Designing a nanobody against a bacterial EVE domain-containing protein

This site on a bacterial EVE domain-containing protein mixes charged lysines and glutamates with leucine, isoleucine and aromatic side chains. The chemical problem is to cover the nonpolar surface without stripping water from charged groups and leaving them unpaired.

Target sequence: MNINKSYWLLKTEPNEYSWDNLTQETEAIWDGVRAPAAIKNIKQMKPGDLAFIYHTGKERNIIGIAEITSLPYLNPDNNELVFKLIALEKLPKAVTLKQIKESGMFVDWDLVRLPRLSVVPVDTKQWETILKWSKT

Starting nanobody: EVQLQESGGGLVQAGGSLRLSCAASGRTFIIPVVGWFRQAPGKEREFVAEIWLVLGDTYYADSVKGRFTISRDNAKNTVYLQMNSLKPEDTAVYYCAAGSEASLRYGYWGQGTQVTVSS

Here is the predicted structure of the unmutated complex.
């Protein structure tokens, strides 16, 4: 296998920037991430990586899948670390934080352990489990 | 792109067994799920079985439960369908199909292999 791909989860407040907003753009820039732990994660991203889009606030669910389309770079307007992505597919059934927590399968996952982390690594078992749950 | 190739079809007597193979090649992404489907002449293609490749979970159509077993050999990039206690109504072209890590639809299909069960 020649796949060298990482998986991520990106948090966004849907009243500010939703999955629907992302789908309306040909290619979006993901910005507004300032916390050092999230910046460290962004620096590891590569084109072709995949990301879940997670709606925060009252929804607290995984809603869709996006593809990372650039290396991270500094926005020349404000020196913010940003990257580009495109929406790929909305999940048939959103996967809620409640479902994730109640399963007991994700206790060590940073989505659960670090509720303020907005850019979260996902391993292959976590990725496939969420995909499977979204189908059923 | 992903290419899927079925093998192992043929003619078998009712009550007999066959083992189908689905070999994947040319992959540029991780395949999370492989399924088997079948289509008899004049009928719609129907789901037979699927396996989730990282998790190992399996699911079967009611019509084949207890008779068919789906399994995987990840080192060989191959999925198997063991078909036991075959019946004439199992006669069909059998297709393997794959989803992608970013799509839940089966978007990649093999060319099919004929299974004929005579009584």
């Amino acid at each position: 296998m020649n796949i060298n791909k990482s998986y991520w989860l990106l948090k966004t407040e849907p009243n500010e920037y939703s999955w629907d907003n992302l789908t309306q753009e040909t290619e979006a820039i993901w910005d507004g991430v300032r916390a050092p732990a999230a910046i460290k994660n962004i620096k590891q991203m590569k084109p072709g990586d995949l990301a879940f889009i997670y709606h925060t606030g009252k929804e607290r669910n995984i809603i869709g899948i996006a593809e990372i389309t650039s290396l991270p770079y500094l926005n020349p307007d404000n020196n913010e670390l940003v990257f580009k992505l495109i929406a790929l597919e909305k999940l048939p059934k959103a996967v809620t934080l409640k479902q994730i927590k109640e399963s007991g399968m994700f206790v060590d996952w940073d989505l659960v352990r670090l509720p303020r982390l907005s850019v979260v690594p996902v391993d292959t078992k976590q990725w496939e489990t969420i995909l499977k749950w979204s189908k059923t | 792109e992903v290419q899927l190739q079925e093998s192992g079809g043929g003619l078998v007597q009712a009550g007999g067994s066959l083992r189908l193979s689905c070999a994947a090649s040319g992959r540029t992404f991780i395949i999370p799920v492989v399924g088997w489907f079948r289509q008899a002449p004049g009928k719609e293609r129907e789901f037979v079985a699927e396996i989730w490749l990282v998790l190992g979970d399996t699911y079967y159509a009611d019509s084949v439960k207890g008779r068919f077993t789906i399994s995987r050999d990840n080192a060989k990039n191959t999925v198997y369908l063991q078909m036991n206690s075959l019946k004439p109504e199992d006669t069909a072209v059998y297709y393997c199909a794959a989803g992608s890590e970013a799509s839940l639809r089966y978007g990649y299909w093999g060319q099919g292999t004929q299974v004929t069960v005579s009584s």

Residues are numbered sequentially along each chain, not by an antibody scheme. All structures and binding outcomes here were predicted by computer rather than measured.

At the start, the binder's CDR1 lay near the target's N terminus, CDR2 met the helix bearing target E128 and K132, and CDR3 reached target K5, Y7 and L50. Each variant introduced replacements into the working design, the best binder so far, and was compared with it.

1. V54Q gave a poorer predicted binder. In CDR2, valine had rested against target K125 and E128, with a backbone hydrogen bond to the latter. The variant could not be placed reliably, so a preference for a compact nonpolar side chain is only an inference.

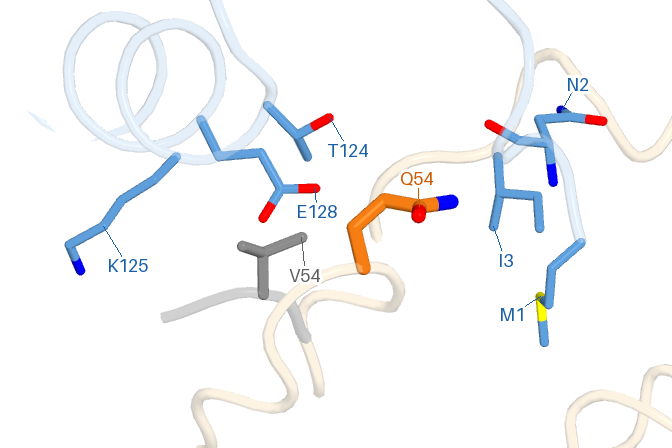
V54Q near target T124, K125 and E128, with the old side chain gray, the new one orange and target residues blue. Dashes in these pictures mark polar contacts in a single prediction; the text follows the consensus of the predictions, so the two can differ.

2. E101D produced a far better predicted binder and became the working design. In CDR3, aspartate kept glutamate's interactions with the target: a salt bridge to K5, a hydrogen bond to Y7, a backbone hydrogen bond with W127 and contact with Y7 and L50. Binder R105 also gained a salt bridge to target E89. The shorter acid may have seated the loop better, though the contacts hardly explain so large a gain.

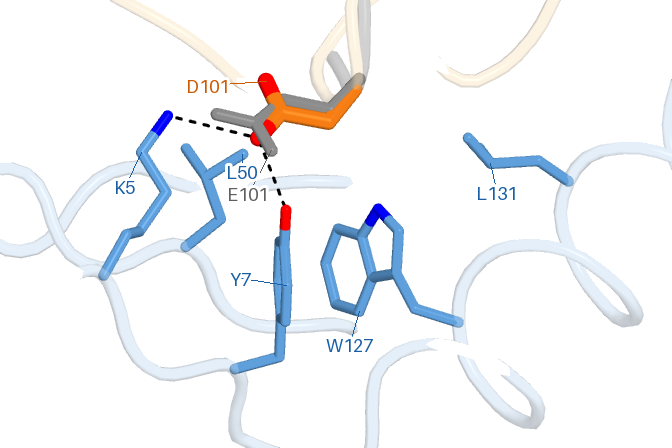
E101D among target K5, Y7, L50 and W127.

3. With L53N/Y59H/D101H/L104H, the nanobody was a far poorer predicted binder. It docked differently: binder H101 lay by target T23, E25 and T26, and H104 lost leucine's contacts with target P92, L131 and K135. The two replaced CDR2 residues had been marginal. Losing the acid is a plausible cause, but was not isolated here.

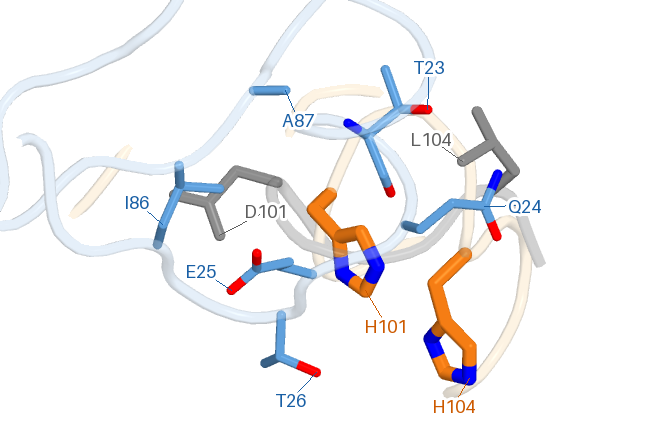
D101H and L104H near target T23, E25 and T26, with the old binder overlaid on the new pose.

4. W52K/L104Y was a much poorer predicted binder. The CDR2 tryptophan had spanned target E128, L131, K132 and K135, and binder L104 had shared that helix. No dependable pose emerged. Lysine could have been repelled by the target's lysines, or tyrosine could have crowded the leucine's space.

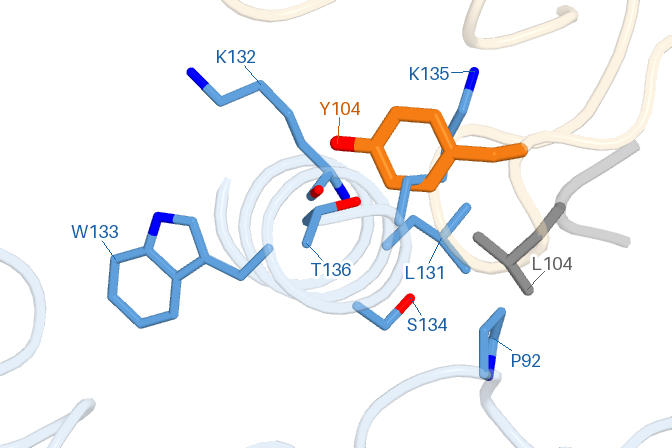
L104Y overlaid on the earlier pose, near target P92, L131 and K135.

5. T28S/F29M/L53E/L55M yielded a far poorer predicted binder. In CDR1, S28 reached target M1, while M29 made no lasting contact. Binder E53 and M55 formed backbone hydrogen bonds to target E128, but M55 lacked leucine's contact with target K132, and binder P32 left target E128 and L131. An added acid beside target E128 may have been unfavorable, although the effects cannot be separated.

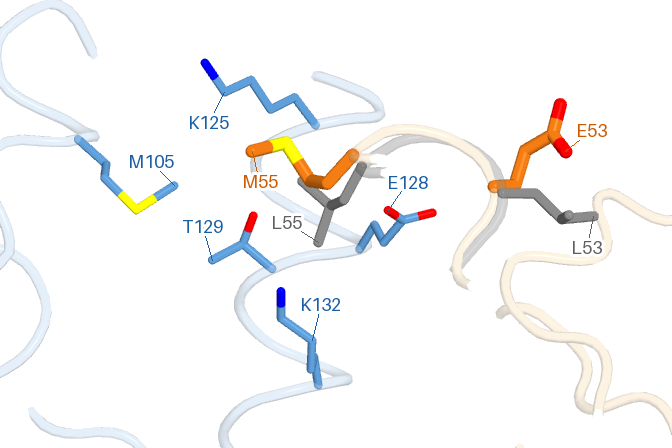
L55M and L53E beside target K125, E128 and K132.

6. R27Y/S100E made the nanobody a poorer predicted binder. Binder position 27 traded target M1 for I3, while position 100 still only grazed target L131. Binder I30 moved from target Y7 to T124. The new glutamate had no evident charged partner, but these small shifts offer no clear explanation.

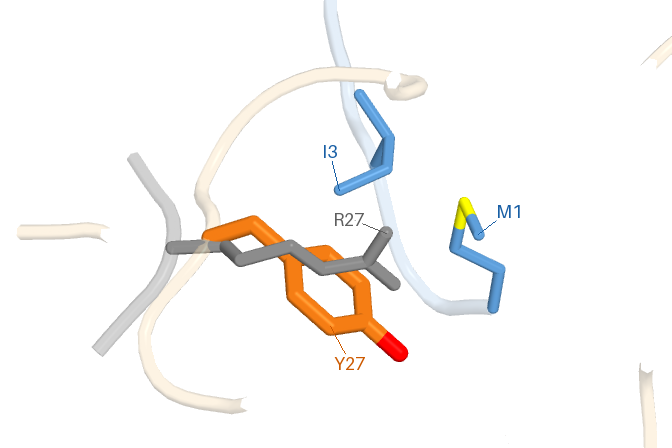
R27Y with target M1 and I3.

7. Y59E/G99Q/A102Y/L104N was a better predicted binder, and all four replacements were carried forward. In CDR3, alanine had touched only target L50, whereas the tyrosine ring covered target L50, I65 and L88. Binder Q99 added a hydrogen bond to target K135, and N104 stayed against target P92 and K135 while losing L131. Binder E59 made no stable contact. The added nonpolar coverage and hydrogen bond may have outweighed the losses, which included binder E50's salt bridge to target K135 and binder L55's contact with target K132.

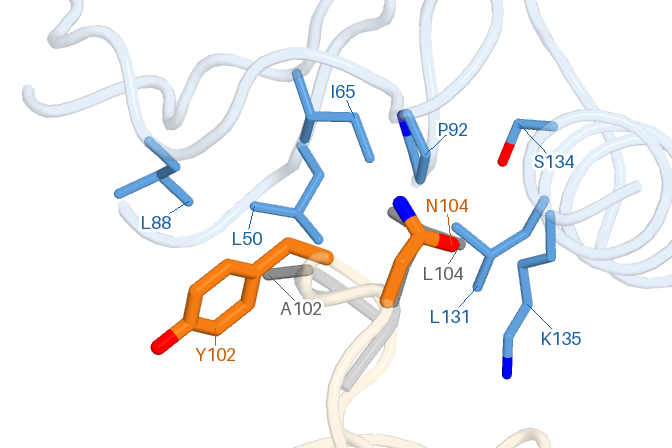
L104N and A102Y with target L50, I65, L88, P92 and K135.

8. D101F resulted in a far poorer predicted binder. The pose shifted, and phenylalanine lay against target L50, I65, W127 and L131, without the acid's bonds to target K5 and Y7. Nonpolar contact apparently could not compensate for those polar interactions.

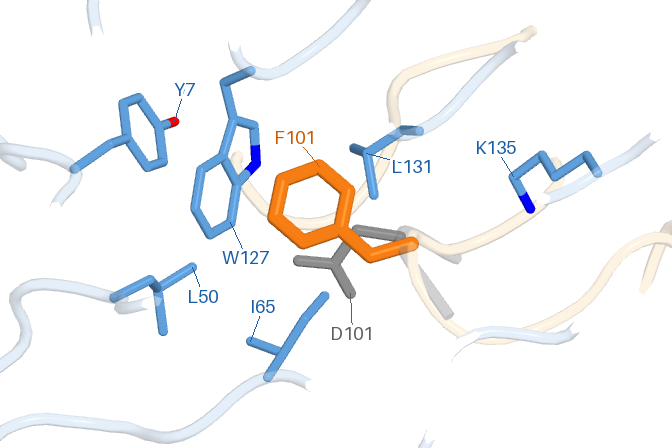
D101F near target L50, I65, W127 and L131, with the old binder overlaid on the new pose.

9. W52Q was a far poorer predicted binder. No reliable complex was obtained once the tryptophan lying across target E128, L131, K132 and K135 was gone. This single replacement suggests that the broad ring mattered, probably because it covered both the leucine and the hydrocarbon stems of the charged residues.

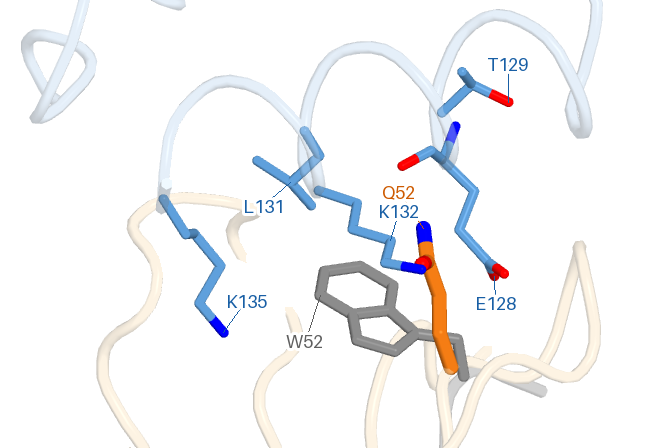
W52Q overlaid on the earlier pose, beside target E128, L131, K132 and K135.

10. P32G/W52E/L55H/Y102M gave a much poorer predicted binder. The first three positions had contacted the helix around target E128, and binder Y102 had covered the patch at target L50. The variant's placement was uncertain. Removing the tryptophan might have sufficed, given variant 9, so little can be concluded about the other replacements.

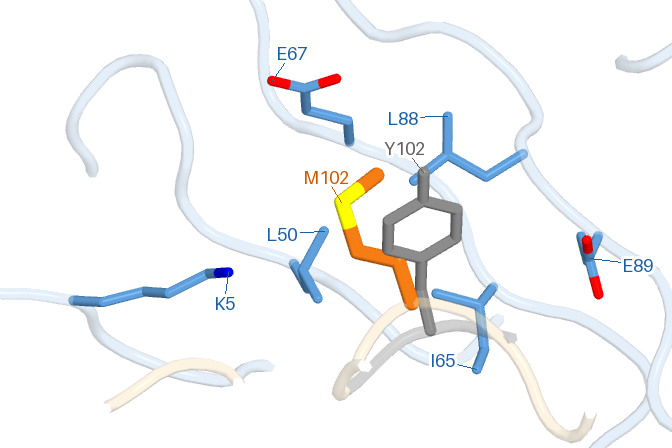
Y102M overlaid on the earlier pose, near target L50, I65 and L88.

11. V54L/D101F/Y102V/N104L left the nanobody a far poorer predicted binder. It had no trustworthy pose, despite regaining the original leucine at 104. D101F had already been costly alone. Shrinking binder Y102 may also have uncovered target I65 and L88, while the effect of enlarging binder V54 beside target K125 remained unknown.

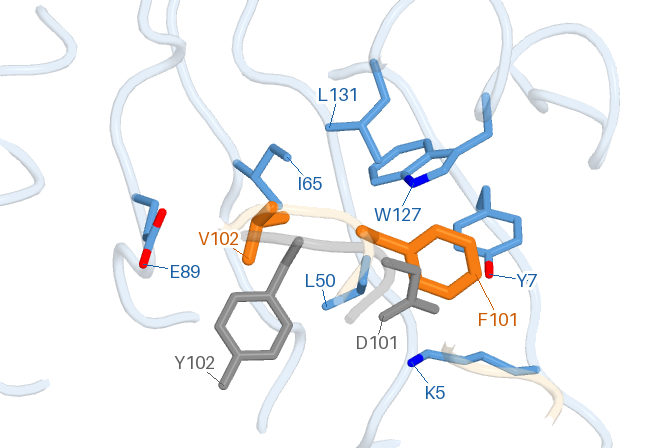
D101F and Y102V overlaid on the earlier pose, near target K5, Y7, L50 and I65.

12. With D101I, the design was a far poorer predicted binder. Isoleucine touched target L50, I65 and L131 but could not bond to target K5 or Y7. A new salt bridge from binder R27 to target E67 did not rescue it. As with phenylalanine, the likely cost was the missing carboxylate.

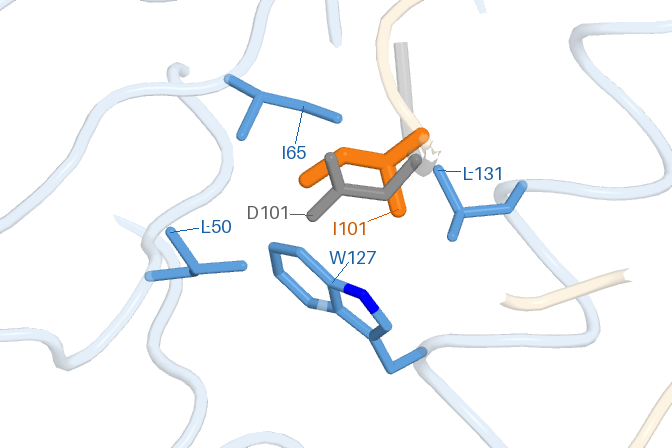
D101I near target L50, I65 and L131, with the old binder overlaid on the new pose.

13. E50Y produced a poorer predicted binder. This CDR2 glutamate had already lost its salt bridge in variant 7, and tyrosine made no persistent target contact either. Binder I30 and L55 gained contacts with target T124 and K132, respectively, so the interface does not explain the decline.

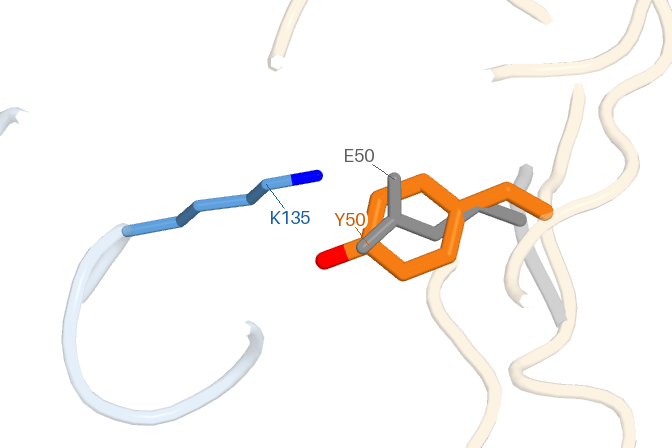
E50Y with target K135.

14. P32A/R105K gave a better predicted binder and became the working design. In CDR1, alanine only brushed target E128 and L131, where proline had sat closely, and in CDR3, lysine gave up arginine's salt bridge to target E89. Binder F29 gained contact with target K5 and binder V54 with target T124, while binder I30 and L55 left target Y7 and K125, respectively. The loops may have settled more comfortably, but neither replacement can be credited alone.

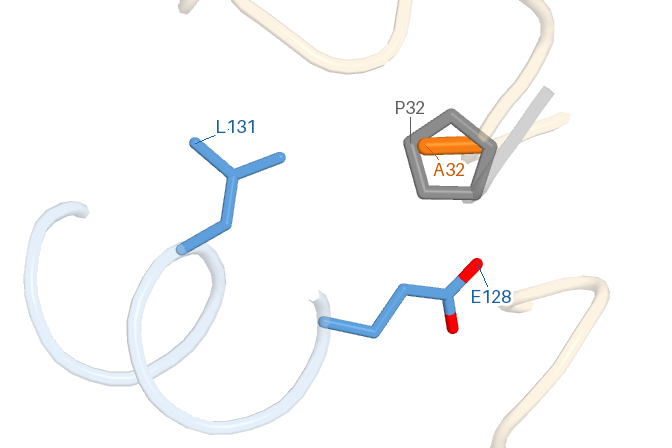
P32A beside target E128 and L131.

15. F29K/A32N/L55R/Y102T was a far poorer predicted binder. It removed the rings resting on target I3 and K5 and on the patch around target L50, and put polar groups at two positions near target E128. No pose was dependable. Lost nonpolar coverage and extra positive charge near the target's lysines are both possible causes.

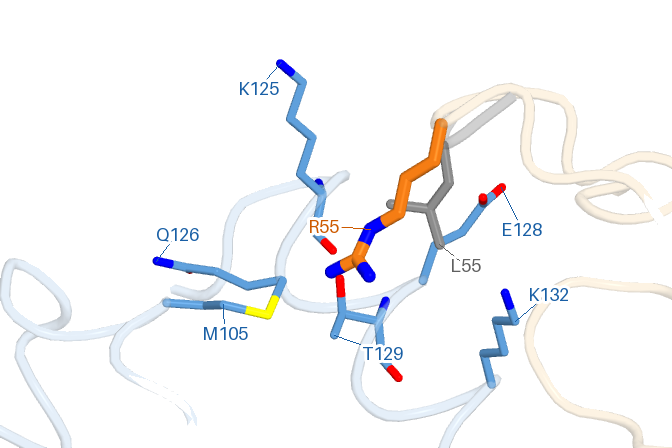
L55R overlaid on the earlier pose, near target K125, E128 and K132.

The best design was variant 14, a far better predicted binder than the start, with a confidently modelled interface. It carried P32A/Y59E/G99Q/E101D/A102Y/L104N/R105K.

Final sequence: EVQLQESGGGLVQAGGSLRLSCAASGRTFIIAVVGWFRQAPGKEREFVAEIWLVLGDTEYADSVKGRFTISRDNAKNTVYLQMNSLKPEDTAVYYCAAQSDYSNKYGYWGQGTQVTVSS

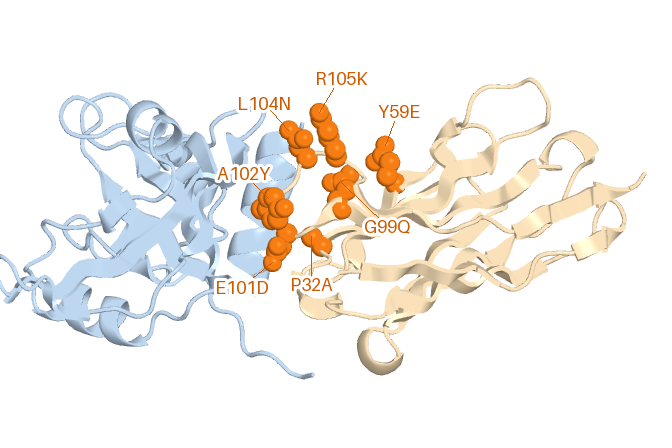
The final complex, with the target pale blue, the binder pale orange and side chains that differ from the start as orange spheres.

The predictions most clearly favor a short acid at binder position 101, paired with target K5 and Y7, and tryptophan at 52, lying across the target helix. They also prefer valine to glutamine at 54, where the CDR2 backbone bonds to target E128. Evidence from combined replacements supports an aromatic at 102 over target L50, I65 and L88, a hydrogen-bonding side chain at 99 facing target K135, and alanine at 32 together with lysine at 105. Binder F29, L55, N104 and the salt bridge from D57 to target K132 also contribute contacts, though none was tested alone.

The predictions disfavor hydrophobic residues at 101, polar or charged substitutes for the tryptophan, and tyrosine at 50. Additional contacts elsewhere did not make up for losing the acid that met this target's lysine and tyrosine.